Target, a HEPN domain-containing protein: MSEVQERLQTARRRLDAAQCLHRNEFESDAINRLYFGVLESARALLLLRDLTPKTHKGTGMKLGQHFQNDVEVGLLTKLRQNREEADYDLWNPSSDEVEMWLGRADEFVDASAHIVGRE

Starting nanobody, numbered sequentially along the chain: QVQLVESGGGMVQPGGSLRLSCAASGFTFKDYAMSWVRRAPGKGPEWVSTIGVFKGRTYYADSVKGRFTISRDNAKNTLYLQMNSLKPEDTALYYCARVYRGGGDVDYLDHWGQGTQVTVSS

Predicted complex (target, then binder):
């Protein structure tokens, strides 16, 4: 299995963990898993272009430069912000919000897998 | 509270066409993927089609690909299914459903409408 495929598999396992956490009402932890799942999928895409940015901000920037028409690039930023608000303000996202984020994260990973499979 | 109301079902002859609609309320429609699912008499639910959030990408079960077209109007909070070249095996109760996880798995649909009946017979 290639490193790209291993990163996508990891992304999917993190989304599975997010779903499990969500079902047990650990909503802020679910958001955390979604963020790192989407991040890993973004890293898989960038690896197709031999890009390995060293920071999360750099990953988002390169993702936008190379894949803005293929995946929801802004999702990384939105999930990072939601994770930070949950940790900093002792705020828990609602169940509906986590379900929305899970759905969009899953769409991101599926789109990434499609791109990887055609190349 | 989430509400999904389907309409546009009816009786039609083989080879005919129908357009289903689903009016959504109680949530931010544009932020969710949406699916059509059908249940034929005596059978479990069968995923038909999904339309995504990002760029409105569409996905179809093999049994309907090329004949059915899913679409959405985010300004009107409405989901559509255009069904062409209908066959007797398309006879089913058709549900609009909100997706919280993709992949065509009916277990990942968190809210369902009441359904609209489509009957294809001579």
């Amino acid at each position: 299995m290639s490193e790209v495929q291993e990163r996508l598999q990891t992304a999917r396992r993190r989304l599975d963990a997010a779903q499990c956490l969500h079902r047990n009402e650990f909503e802020s932890d679910a958001i955390n898993r979604l963020y790192f799942g989407v991040l890993e999928s973004a890293r898989a895409l960038l690896l197709l272009r031999d890009l390995t940015p060293k920071t999360h901000k750099g990953t988002g920037m390169k993702l936008g430069q190379h894949f803005q028409n293929d995946v929801e690039v802004g999702l990384l930023t939105k999930l990072r912000q939601n994770r930070e608000e949950a940790d900093y303000d002792l705020w828990n996202p609602s169940s509906d919000e986590v379900e929305m984020w899970l759905g969009r994260a899953d769409e991101f990973v599926d789109a990434s897998a499609h791109i990887v499979g055609r190349e | 509270q989430v509400q999904l109301v389907e309409s546009g079902g009816g009786m039609v002859q083989p080879g005919g066409s129908l357009r289903l609609s689903c009016a959504a309320s109680g949530f931010t429609f544009k932020d969710y993927a949406m699916s059509w699912v059908r249940r034929a008499p005596g059978k479990g639910p069968e995923w038909v089609s999904t339309i995504g959030v990002f760029k409105g990408r569409t996905y179809y079960a093999d049994s309907v690909k090329g004949r059915f077209t899913i679409s959405r109007d985010n300004a009107k909070n409405t989901l559509y299914l255009q069904m062409n070249s209908l066959k007797p095996e398309d006879t089913a109760l058709y549900y609009c459903a909100r997706v919280y996880r993709g992949g065509g798995d009916v277990d990942y649909l968190d809210h369902w409408g009441q359904g609209t009946q489509v009957t294809v017979s001579s």

All structures and binding changes described here are computed predictions, not experimental observations.

## Trial 1: R101N

R101N, in the binder's CDR3, is expected to hurt greatly. Arg101 forms salt bridges with target Asp16 and Asp106, hydrogen-bonds to Gln19 and lies against Leu15. With asparagine, the nanobody cannot be placed reliably on the target, probably because a short, neutral side chain cannot bridge the two carboxylates. The starting design remains the parent sequence, the best so far.

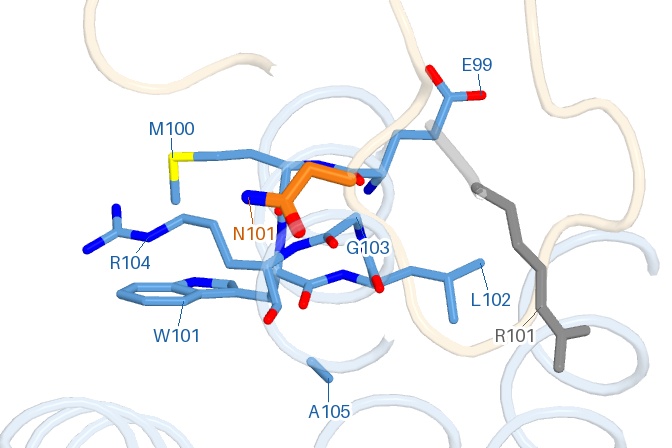
R101N laid onto the parent's pose near target residues Glu99 to Ala105, with the old side chain gray, the new one orange and target residues blue. In every panel, a dashed line is a polar contact in that particular model; the discussion ignores those that don't recur across predictions.

## Trial 2: Y32F+G104R

Together, Y32F in CDR1 and G104R in CDR3 are expected to help greatly. Binder Phe32 still touches target Met100 but lacks tyrosine's hydrogen bond to the Asp96 backbone. Binder Arg104 forms a salt bridge with target Asp110, where glycine had no lasting contact. The new charge pair is a plausible cause, though this trial cannot separate the substitutions. Both enter the parent sequence.

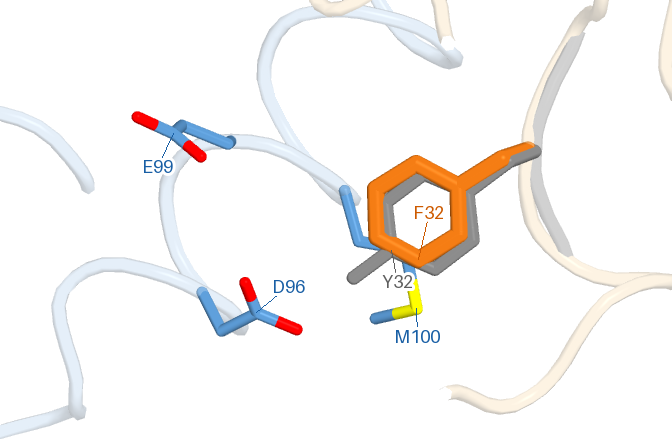
Y32F with target Asp96, Glu99 and Met100.

## Trial 3: F54P

The CDR2 substitution F54P is expected to hurt severely and is discarded. Phe54 rests on the target stretch from Asn69 to Glu72, and its backbone hydrogen-bonds to target Glu107. The proline variant has no dependable binding arrangement. Proline removes the aromatic ring and the backbone NH while constraining the loop, and any of these could contribute.

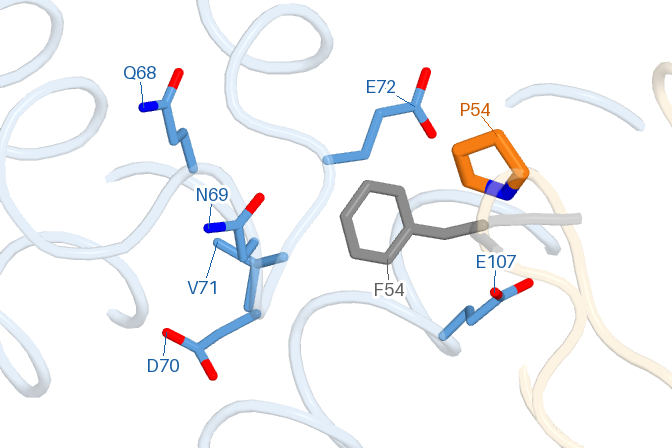
F54P laid onto the parent's pose, with target Gln68 to Glu72 and Glu107.

## Trial 4: R98M+Y100F

Combining R98M and Y100F in CDR3 is expected to hurt greatly. Neutral Met98 loses arginine's salt bridges to target Asp96 and Glu99. Binder Phe100 stays against target Glu99 and Leu102 but loses a backbone hydrogen bond to Gly103, while binder Phe32 gains contact with Glu99. The lost charge pairs may matter, but neither substitution is tested alone. Neither is kept.

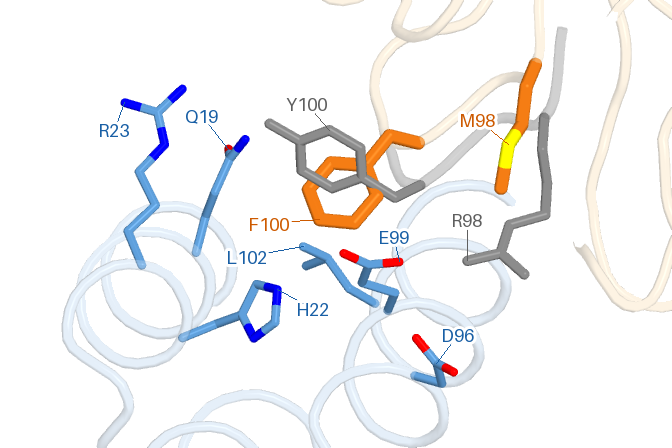
R98M+Y100F with target Gln19, His22, Arg23, Asp96, Glu99 and Leu102.

## Trial 5: D110S

D110S, in CDR3, is expected to help substantially. Binder Asp110 holds a negative charge close to target Glu99, whereas serine hydrogen-bonds to that glutamate. The gain likely comes from replacing repulsion with a favorable polar contact. Binder Phe32 and Tyr100 also settle against target Glu99 and Gln19, respectively. Ser110 is carried forward.

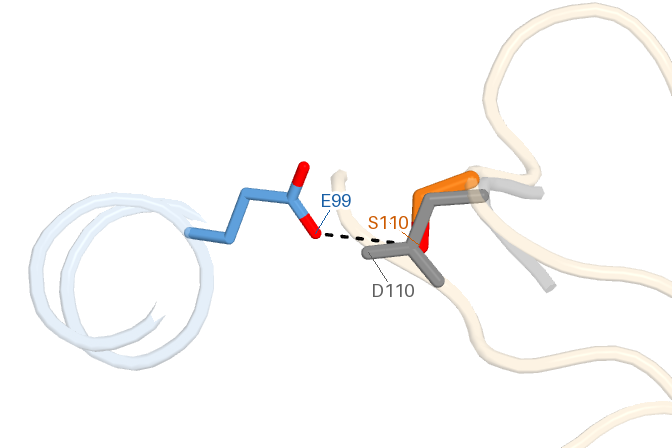
D110S beside target Glu99.

## Trial 6: K55G+R104E

K55G in CDR2, paired with R104E in CDR3, is expected to hurt badly. Gly55 loses lysine's contact with target Asn69, and binder Glu104 cannot keep the salt bridge to target Asp110. The nanobody shifts, and its Tyr108 leaves target Gln19. Reversing a charge near an aspartate is probably unfavorable, although the lost lysine may share the blame. The parent sequence stands.

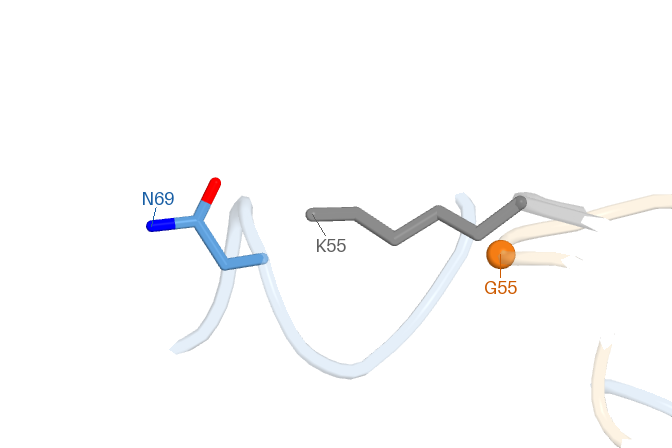
K55G beside target Asn69.

## Trial 7: V53H

V53H, in CDR2, is expected to make little difference. Like valine, histidine leans on target Arg104 and bonds through its backbone to Glu107. It adds hydrogen bonds to target Glu72 and Arg104, but these may only repay the cost of taking polar groups out of water. Val53 stays.

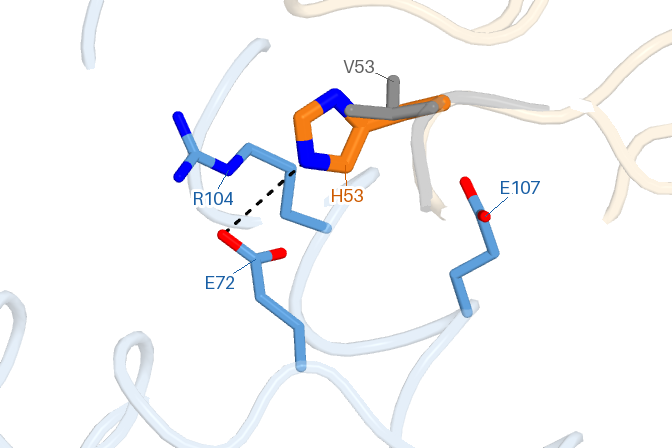
V53H with target Glu72, Arg104 and Glu107.

## Trial 8: R104Y

On its own, R104Y is expected to hurt. The salt bridge from binder Arg104 to target Asp110 gives way to a glancing tyrosine contact. This suggests that the position benefits from positive charge, for which bulk is no substitute. Arginine is retained.

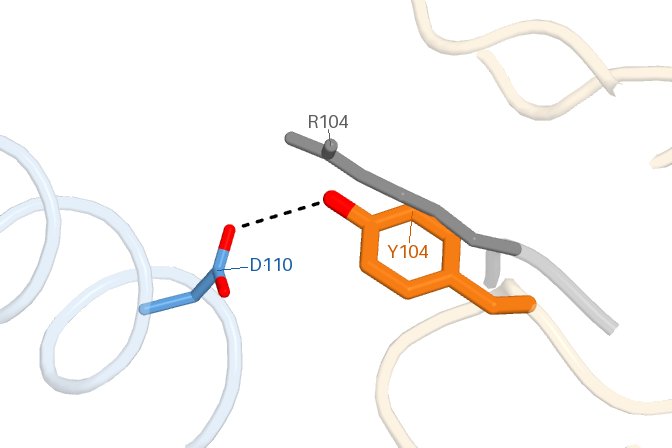
R104Y beside target Asp110.

## Trial 9: V53W+R101N

The pair V53W+R101N is expected to hurt greatly and is set aside. Binder Trp53 keeps valine's contacts and also reaches target Glu72. Binder Asn101 hydrogen-bonds to target Gln19 but loses both salt bridges and the contacts with Leu15 and Leu102. Among other rearrangements, binder Asp31 loses its salt bridge to target Arg104. Trial 1 makes R101N the likelier cause, and the effect of tryptophan alone is unknown.

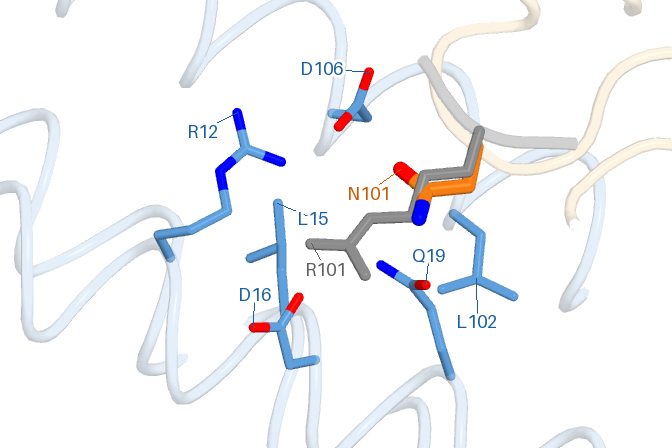
R101N with target Leu15, Asp16, Gln19, Leu102 and Asp106.

## Trial 10: G52K+R101A

G52K in CDR2 with R101A in CDR3 is expected to hurt severely. Lys52 lies along target Glu107, which glycine only grazes, and forms a salt bridge with target Asp110. Of arginine's network, Ala101 keeps only a contact with target Asp106. Binder Val53 and Tyr100 also part from target Arg104 and Leu102, respectively. The new salt bridge apparently cannot offset these losses, and neither substitution is kept.

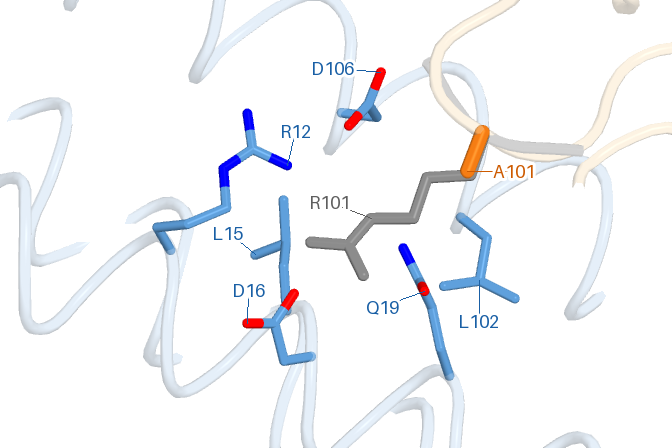
R101A with target Leu15, Asp16, Gln19, Leu102 and Asp106.

## Trial 11: Y108G

The CDR3 substitution Y108G is expected to help. Tyr108 touches target Gln19, while glycine makes no lasting contact. The gains appear elsewhere: binder Tyr100 hydrogen-bonds to target Arg23, and binder Arg101 fits against Gln19. Removing the ring may give these loop residues room to settle. Gly108 joins the parent sequence.

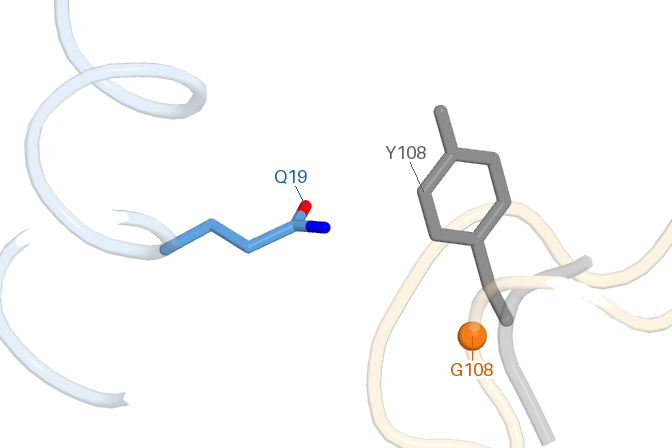
Y108G beside target Gln19.

## Trial 12: R101W

R101W is expected to hurt. Tryptophan covers the same target residues as arginine and even keeps the hydrogen bond to Gln19, but the salt bridges to Asp16 and Asp106 disappear. Binder Tyr100 also draws away from target Gln19 and Leu102. A large side chain seems to do only part of arginine's job, with charge supplying the rest. Arg101 stays.

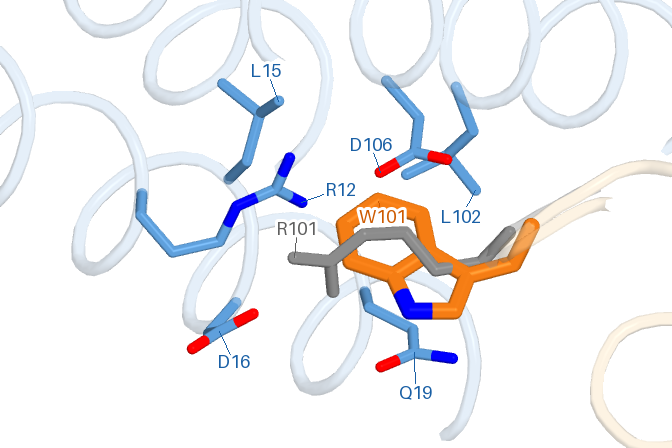
R101W with target Leu15, Asp16, Gln19, Leu102 and Asp106.

## Trial 13: A33Y

In CDR1, A33Y is expected to hurt greatly. Alanine only brushes target Glu107, whereas tyrosine presses against it, so the contacts do not explain the outcome. The ring may be too large for this position. The parent sequence keeps Ala33.

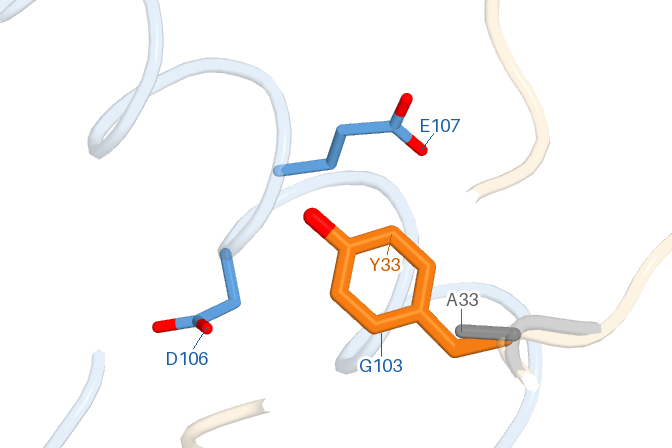
A33Y with target Gly103, Asp106 and Glu107.

## Trial 14: F54H

F54H is expected to hurt substantially and is not adopted. Histidine keeps the backbone bond to target Glu107, still touches Val71 and Glu72, and adds a hydrogen bond to the Val71 backbone. However, it loses contact with target Asn69 and Asp70. Taken with the proline result, this suggests that broad coverage by a nonpolar ring is worth more here than an extra polar bond.

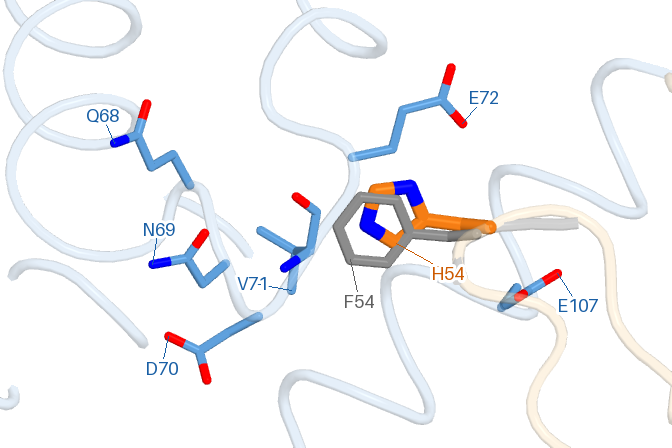
F54H with target Gln68 to Glu72 and Glu107.

## Trial 15: D31G

The CDR1 substitution D31G is expected neither to help nor to hurt. Asp31 contacts target Met100 and forms a salt bridge with target Arg104, while glycine scarcely reaches either. Binder Arg101 also fits less closely against target Gln19. The lost salt bridge seems to contribute little overall, perhaps because water competes for both charges. The parent sequence is unchanged.

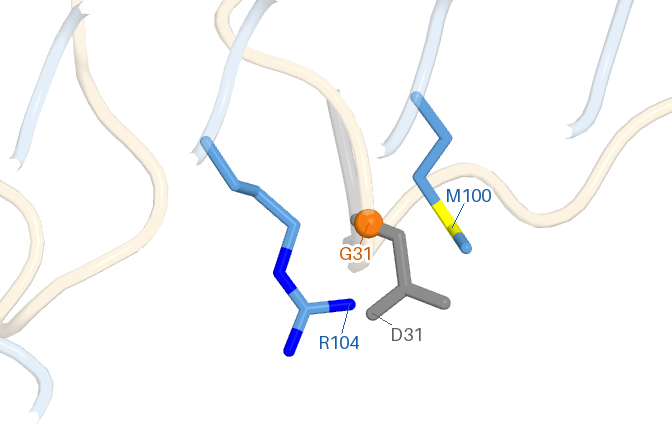
D31G with target Met100 and Arg104.

## Trial 16: D107G+S110N

Little change is expected from D107G+S110N in CDR3. Neither aspartate nor glycine at binder position 107 holds a contact with the target, and Asn110 hydrogen-bonds to target Glu99 as serine does. Binder Arg57 gains some contact with target Asp70. Either neutral, polar residue appears acceptable at binder position 110, but the pair is not carried forward.

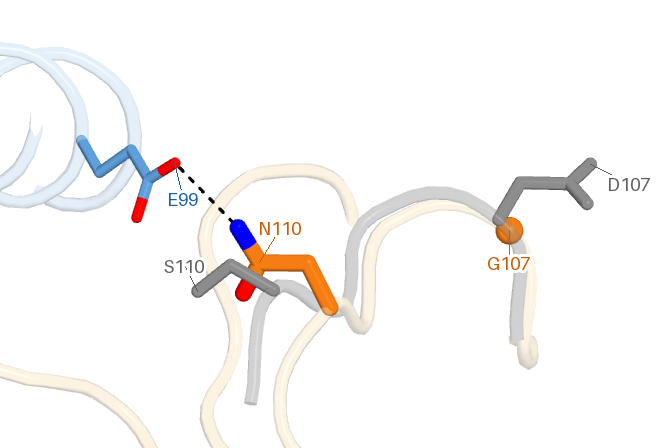
D107G+S110N with target Glu99.

## Trial 17: F32Y

F32Y, which restores the starting residue, is expected to leave binding about the same. Tyrosine regains the hydrogen bond to the target Asp96 backbone and still touches Met100, but gives up contact with Glu99. Because the two rings seem interchangeable, G104R probably supplies the gain in trial 2. Phe32 stays.

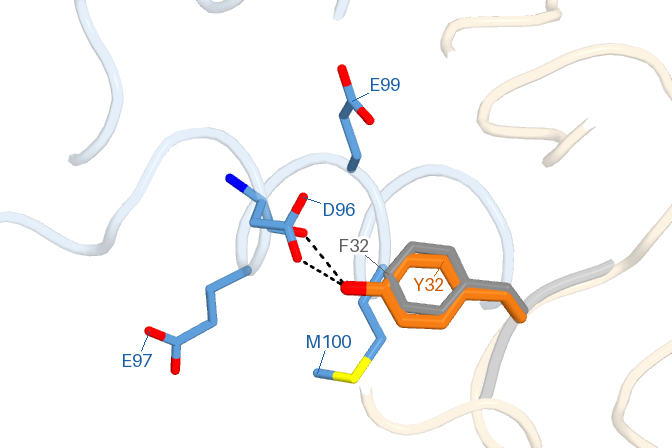
F32Y with target Asp96, Glu97, Glu99 and Met100.

## What the predictions favor

The best design is the parent sequence from trial 11, carrying Y32F+G104R+Y108G+D110S. It is predicted to bind far better than the starting nanobody, and its interface is modelled with confidence.

Final sequence: QVQLVESGGGMVQPGGSLRLSCAASGFTFKDFAMSWVRRAPGKGPEWVSTIGVFKGRTYYADSVKGRFTISRDNAKNTLYLQMNSLKPEDTALYYCARVYRGGRDVDGLSHWGQGTQVTVSS

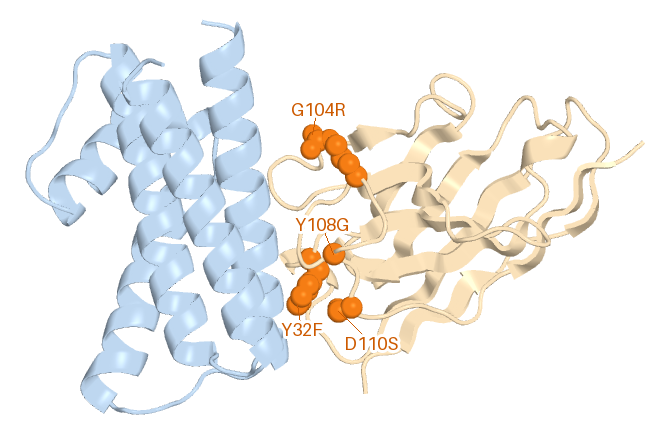
The final complex, with the target pale blue, the binder pale orange and side chains that differ from the start as orange spheres.

On this largely helical, acidic surface, the predictions favor arginines placed to meet target carboxylates. Binder Arg101 has the strongest support: it spans target Asp16 and Asp106, and every variant lacking it fares worse. Binder Arg104 pairs with target Asp110. Binder Arg98 pairs with target Asp96 and Glu99, and binder Tyr100 reaches target Arg23 and Leu102, although these two positions are tested only together. Opposite target Glu99, binder position 110 is best served by a neutral hydrogen-bonding side chain such as serine.

Shape also counts. The predictions favor phenylalanine at binder position 54, covering target Asn69 to Glu72, and small residues at binder positions 33 and 108. Binder positions 31, 32 and 53 tolerate the single substitutions tried.

The changes to avoid are removing the interface arginines, putting acidic side chains opposite target carboxylates, replacing binder Phe54 with proline or histidine, and placing a bulky ring at binder position 33 or 108.